Biochemist: The site on this DUF2799 domain-containing protein from Photobacterium mixes aromatic and aliphatic side chains with acidic and other polar groups. How does a small helical binder cover the greasy parts while satisfying the polar ones?

The target sequence is MKLITAILASIFLFGCSATDTQLAKQDQWEQLGFNDGARGKHQRSATELTFLTVVDQDQVEKYNNGFVRGNAQFCNLDTAYENGLYGKKYQGQCFDYEHEPELVSAWHKGYERYVIMRETFEVSSSD

The starting 70-residue minibinder is DRDRRQWRRALENFNAILAEVLAAEEPSEDALFLLEYYRDQLAEFKEERGFPLPDDDDLARRVLEAAAAQ

Structure prediction before any mutation:
Amino acid sequence: MKLITAILASIFLFGCSATDTQLAKQDQWEQLGFNDGARGKHQRSATELTFLTVVDQDQVEKYNNGFVRGNAQFCNLDTAYENGLYGKKYQGQCFDYEHEPELVSAWHKGYERYVIMRETFEVSSSD
Amino acid sequence: DRDRRQWRRALENFNAILAEVLAAEEPSEDALFLLEYYRDQLAEFKEERGFPLPDDDDLARRVLEAAAAQ
């Protein structure tokens, strides 16, 4: 059991994704930034990046460039409704965009549908 | 400074939506939701960051309350 559990745990952990620390140690700062932005996480400061590993100014700049690209993808109006529909809460990640009011509106409409679907499913399944 | 930029943008959005609501005979449900959303964001900026509410906030609030009471 321990050997099989260890193998399954290793496969599961290995198949999830590279960790932030692993990306930083592999000098993949732009990819780390892109992942943060595309997933709707906040932009890390230079100080926060030092929590992963030693970082210089060029690496911070690579992170920031990746973050801008990922954040632009996250802040696409086409995905806002879908994000709400999956029950995600909007946290102001797109404040710097002129289209934020439209994005917030679409996200809210998706979230309203999520609530309706969740309540309908829970009522049906209790039957 | 990032906080101040984001506060200013929230204020601009609030004021633009308020102007839309005040100009409309029947404001859309979407406009009223967005007005409340940005009002709540400005309140959060005050509570957490110490930024002031907008100068015209009391007037805008009273206009909306008076319209809702009728």

Structural biologist: It faces the target's loop residues Tyr90, Phe95 and Asp96 and a helical stretch from Glu100 to Lys109. Every structure and effect here is computed by a model, and none is confirmed by experiment.

Biochemist: What happens with Q6E and D30R?

Structural biologist: The predicted effect is negative. The binder's Gln6, in helix 1, rests against target Phe95, and its Asp30, in helix 2, hydrogen-bonds to target Ser105. The mutant has no reliable placement. A new acid near Asp96 or a new base near Lys109 might be repelled.

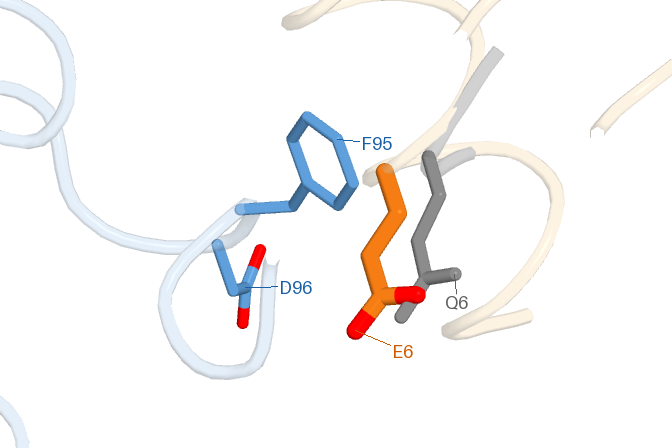
Q6E beside target Phe95 and Asp96, with the old side chain gray, the new one orange and target residues blue. Only one of the repeated predictions is pictured each time, with dashes for its possible hydrogen bonds; a bond that most other predictions lack is treated as absent in the text.

Biochemist: And D1S, D30E and A43E?

Structural biologist: This mutant is predicted to strengthen binding and becomes the working design. Binder Glu30 keeps the hydrogen bond to target Ser105 and adds one to His108. Positions 1 and 43 make no lasting contact before or after, so the longer acid is the likeliest contributor, though it is not tested alone.

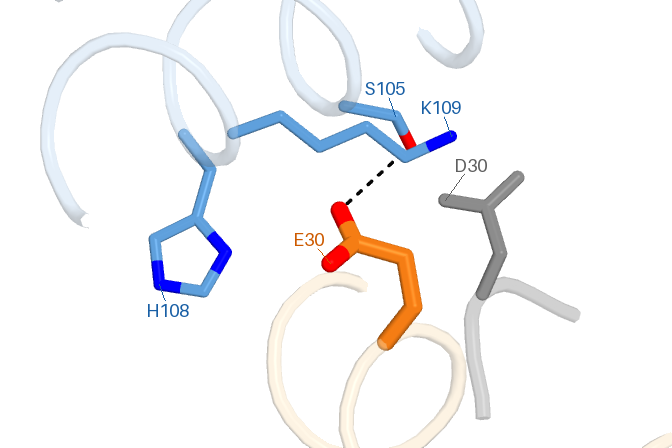
D30E with target Ser105, His108 and Lys109.

Biochemist: What about F33Y, Y37F and Y38M, all in helix 2?

Structural biologist: The modelled interaction gets much weaker. In the working design, Phe33 lies against target Val104 and His108, Tyr37 against Tyr90 and Val104, and Tyr38 against Pro101. Both tyrosines hydrogen-bond to target Glu100, which neither phenylalanine nor methionine side chains can do. That may matter, but the mutant's position is too uncertain to say.

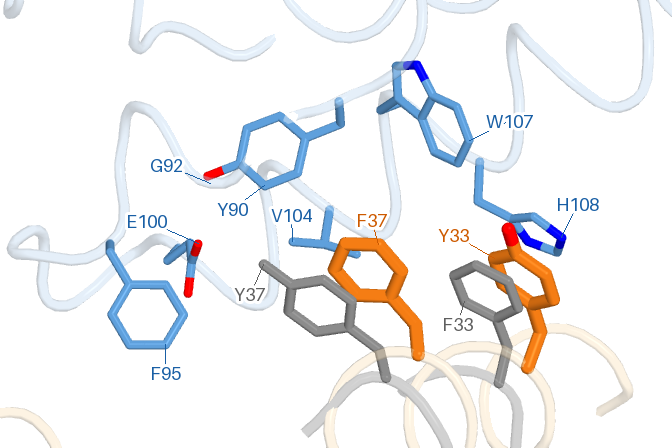
Y37F and F33Y overlaid on the earlier pose, near target Tyr90, Glu100, Val104 and His108.

Biochemist: How do L34N and D56T fare?

Structural biologist: They outperform by a wide margin in silico, and both enter the working design. Binder Leu34 covers target Pro101 and Val104, whereas Asn34 hydrogen-bonds to Ser105 and the Pro101 backbone. Position 56, in helix 3, stays out of contact.

The pose also shifts. Binder Arg2 and Arg9 meet Phe95, Arg9 forms a salt bridge with Asp96, and Glu29 leaves the like-charged Glu112, while hydrogen bonds from Gln6 to Asp96 and Tyr37 to Glu100 disappear. The gain could owe as much to this rearrangement as to the asparagine.

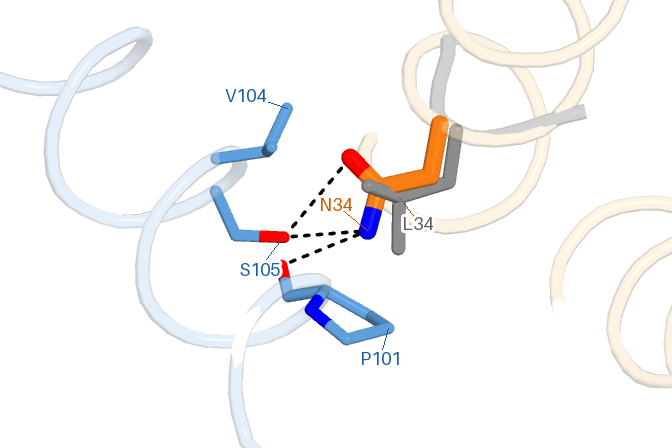
L34N with target Pro101, Val104 and Ser105.

Biochemist: What comes of R5W with F33A?

Structural biologist: That mutant is far less likely to bind, by the model, which cannot place it convincingly. Tryptophan lacks the charge for binder Arg5's salt bridge to target Asp96, and alanine lacks the ring that covers Val104 and His108. Either loss could be responsible.

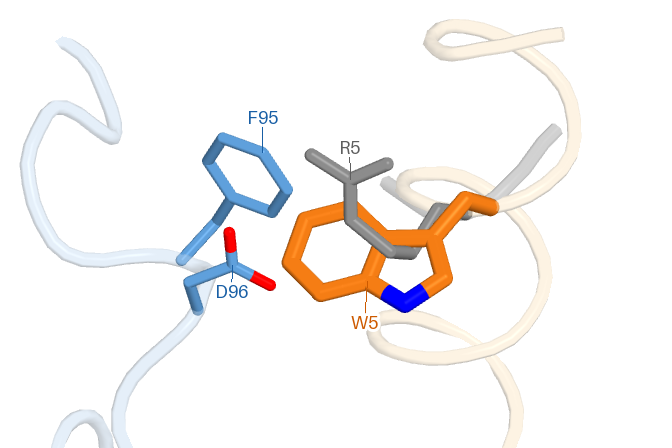
R5W overlaid on the earlier pose, near target Phe95 and Asp96.

Biochemist: Take Q6Y, F33Y and Y37N.

Structural biologist: The predicted effect is strongly negative. The original binder residues touch target Phe95 from position 6, Val104 and His108 from 33, and Tyr90 and Val104 from 37. No dependable arrangement emerges for the mutant. A small, polar Asn37 plausibly covers that nonpolar surface poorly.

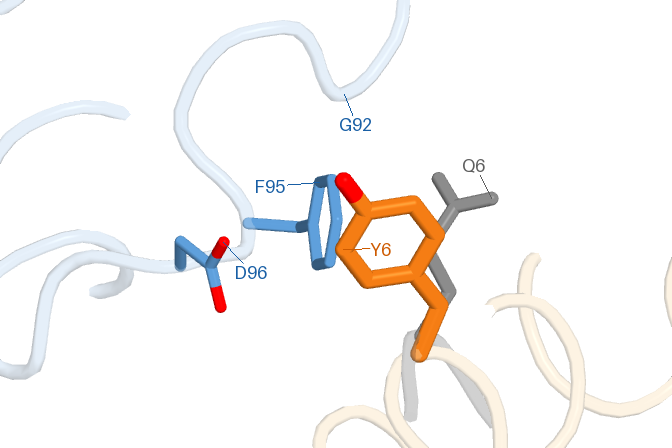
Q6Y overlaid on the earlier pose, near target Gly92, Phe95 and Asp96.

Biochemist: And Q6V with Y37M?

Structural biologist: These are predicted to weaken binding greatly, leaving the docking unresolved. Valine has less reach than binder Gln6 toward target Phe95, and methionine offers Tyr90 and Val104 a flexible chain in place of a flat ring. Being hydrophobic may not be enough.

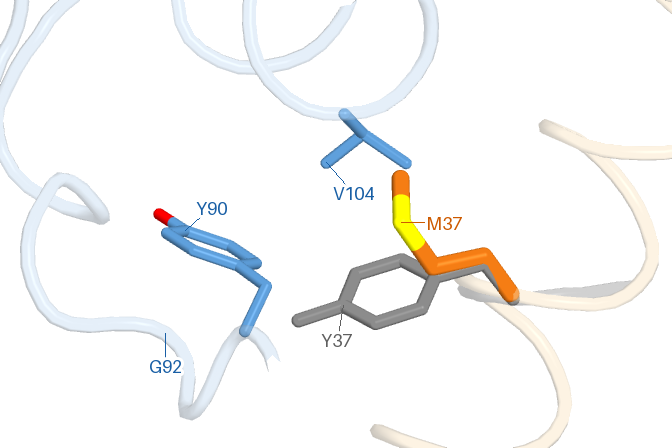
Y37M overlaid on the earlier pose, near target Tyr90, Gly92 and Val104.

Biochemist: What do Q6R, R8E and N34L do?

Structural biologist: The modelled interaction gets stronger, so the working design takes all three. Binder Arg6 keeps the contact with target Phe95, and position 8 stays off the interface. Restored Leu34 trades asparagine's hydrogen bonds for close contact with Pro101, Val104 and Ser105, while binder Tyr38 loses some packing against Glu100. Arginine can suit an aromatic ring beside an acid, but the credit cannot be divided. Asn34 is evidently dispensable here.

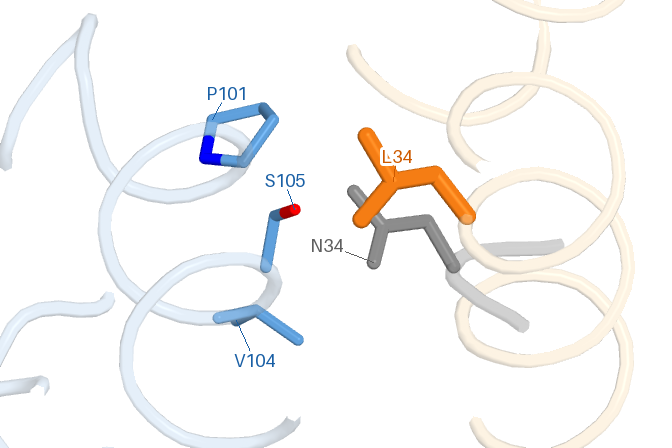
N34L with target Pro101, Val104 and Ser105.

Biochemist: How about R6F, R9Q and Y37M?

Structural biologist: The mutant underperforms badly in silico and has no trustworthy binding geometry. It gives up binder Arg6 and Arg9 on target Phe95, Arg9's salt bridge to Asp96, and Tyr37's ring on Val104. Reduced positive charge is one possible cause, and Met37 is another.

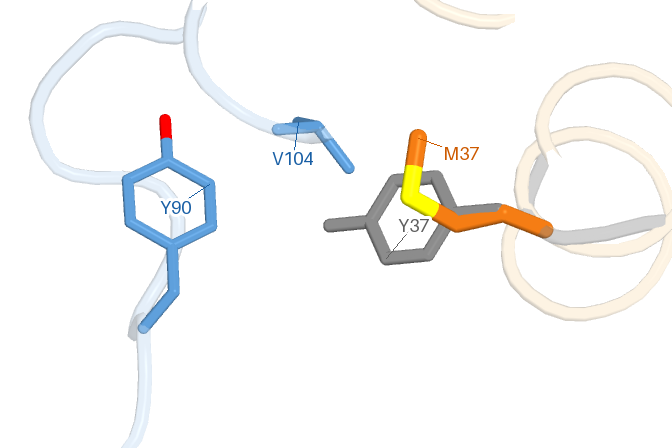
Y37M overlaid on the earlier pose, near target Tyr90 and Val104.

Biochemist: What follows from E30Y, F33N and Y38A?

Structural biologist: Binding becomes much less likely, by the model. These replace the binder's partners for target Ser105, His108, and Glu100 with Pro101, respectively. Where the mutant would sit is unclear, but shrinking those aromatic side chains probably strips much of helix 2's contact surface.

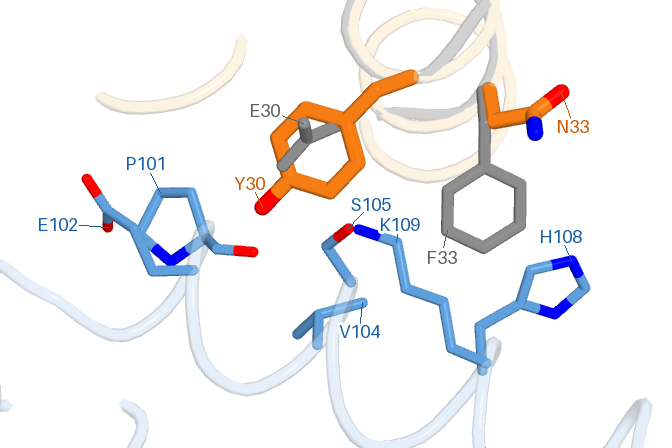
E30Y and F33N overlaid on the earlier pose, near target Val104, Ser105, His108 and Lys109.

Biochemist: Consider R9H, N13R and L34F.

Structural biologist: The predicted effect is large and negative, with no settled complex. Histidine is shorter than binder Arg9 and mostly uncharged, a poor substitute opposite target Asp96. Binder Asn13 and Leu34 both touch target Pro101, so their bulkier replacements may crowd it.

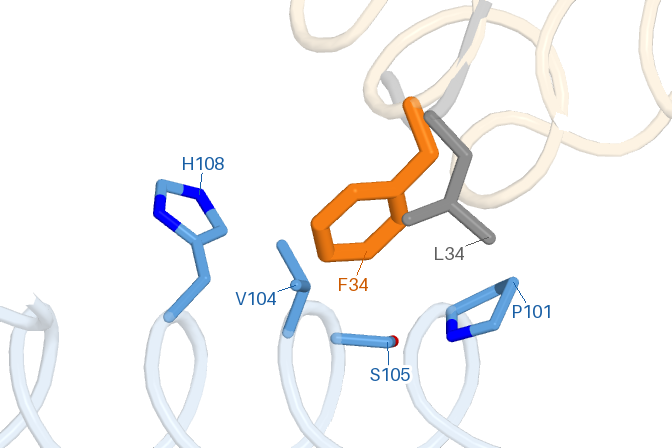
L34F overlaid on the earlier pose, near target Pro101, Val104, Ser105 and His108.

Biochemist: And I17W, E30Q and F33A?

Structural biologist: Predicted binding weakens sharply, and the mutant's orientation is uncertain. Binder Ile17, in helix 1, has no persistent target contact to lose. Glutamine could in principle keep Glu30's hydrogen bond to target Ser105, though without the charge, while Ala33 removes the ring against His108. That ring is a suspect, but an unproven one.

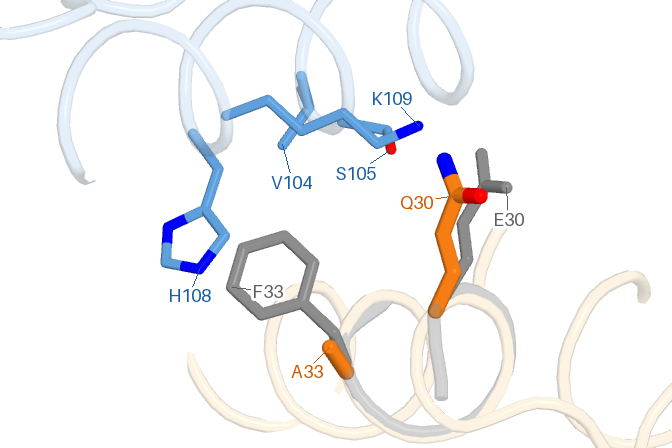
E30Q and F33A overlaid on the earlier pose, near target Val104, Ser105, His108 and Lys109.

Biochemist: What about R5M with L34N?

Structural biologist: The modelled interaction gets far weaker. Binder Arg5 touches target Phe95 and pairs with Asp96, whereas Met5 holds neither. Asn34 regains its hydrogen bonds to Ser105 and the Pro101 backbone and touches Val104. Binder Arg2 and Arg6 take up Asp96 and Ala10 meets Phe95, but Arg9 leaves that ring and Glu30 loses its hydrogen bond to Ser105. Since Asn34 appears in an earlier improvement, I suspect the loss of Arg5.

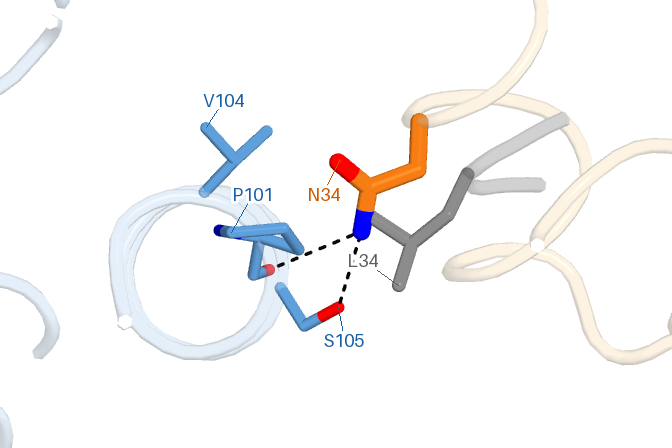
L34N with target Pro101, Val104 and Ser105.

Biochemist: How does R5K with F33N compare?

Structural biologist: It underperforms the working design heavily in silico. Binder Lys5 keeps the charge yet makes no stable contact, while Asn33 still touches target His108. Again Arg2 and Arg6 pair with Asp96, Ala10 replaces Arg9 at Phe95, and Glu30 lets go of Ser105. Arginine's flat guanidinium group may matter beyond its charge, although Asn33 could share the blame.

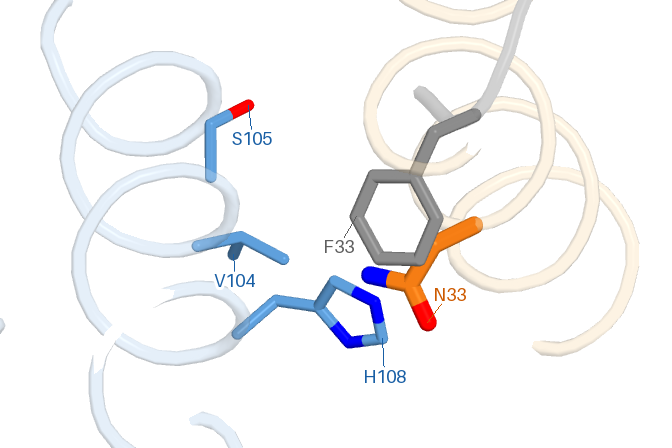
F33N with target Val104, Ser105 and His108.

Biochemist: And R2N with E30L?

Structural biologist: The pair makes binding far less likely, by the model, and yields no clear docking. Asparagine is shorter than binder Arg2, which reaches target Phe95, and leucine cannot supply Glu30's hydrogen bond to Ser105. Both ends of the interface may suffer.

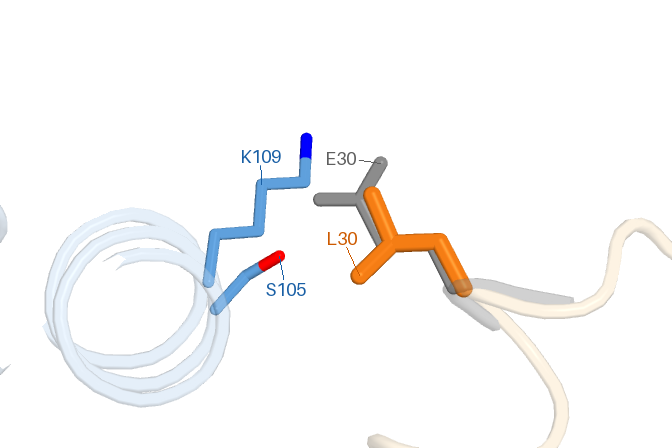
E30L overlaid on the earlier pose, near target Ser105 and Lys109.

Biochemist: What happens with R5E, N13H and E30P?

Structural biologist: They are predicted to weaken binding substantially. Binder Glu5 loses target Phe95 and Asp96, His13 retains Pro101, and Pro30 exchanges Ser105 for a contact with Lys109. Binder Arg6 pairs with Asp96, Ala10 again displaces Arg9 at Phe95, and Glu29 approaches target Glu112. Charge repulsion and the lost hydrogen bond probably both contribute.

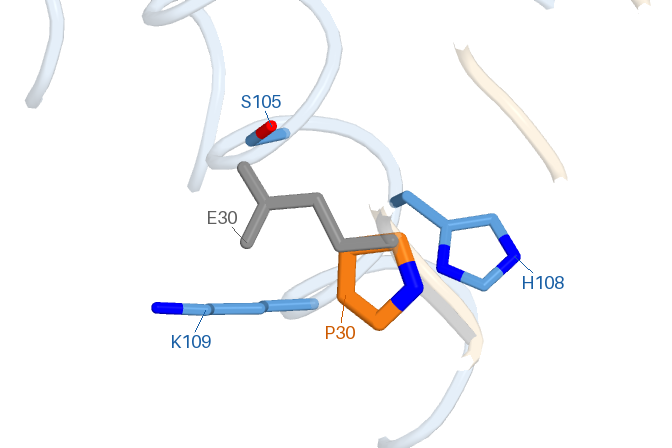
E30P with target Ser105, His108 and Lys109, the old binder overlaid on the new pose.

Biochemist: Which design comes out best overall?

Structural biologist: The one carrying D1S, Q6R, R8E, D30E, A43E and D56T, with Leu34 restored. It far outperforms the start in silico, and its interface is confidently predicted.

Its sequence is SRDRRRWERALENFNAILAEVLAAEEPSEEALFLLEYYRDQLEEFKEERGFPLPDTDDLARRVLEAAAAQ

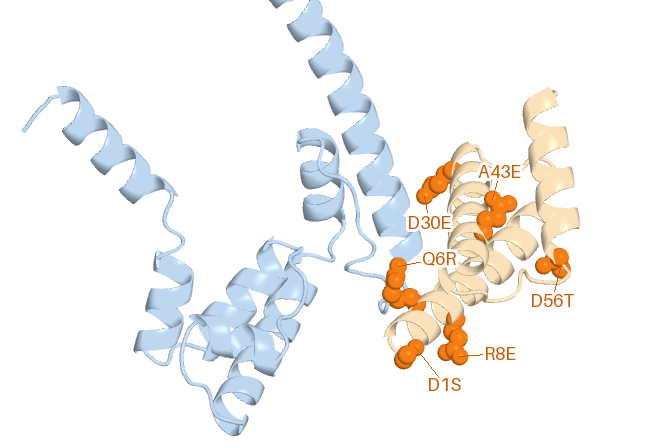
The final complex, with the target pale blue, the binder pale orange and side chains differing from the start as orange spheres.

Biochemist: So what does this target want from a binder?

Structural biologist: On helix 1, the predictions favor arginines at 2, 5, 6 and 9 around target Phe95, with Arg5 and Arg9 pairing with Asp96, and a compact Asn13 against Pro101. On helix 2, they favor Glu30 hydrogen-bonding to Ser105, Phe33 against His108, Tyr37 against Val104, and Tyr38 covering Pro101 while hydrogen-bonding to Glu100. Position 34 accommodates leucine's packing or asparagine's hydrogen bonds, depending on context.

They disfavor replacing Arg5, even with lysine, altering the aromatic residues at 33, 37 and 38, or giving up the acid at 30. Every substitution comes in combination, so these patterns are firmer than any claim about a single residue.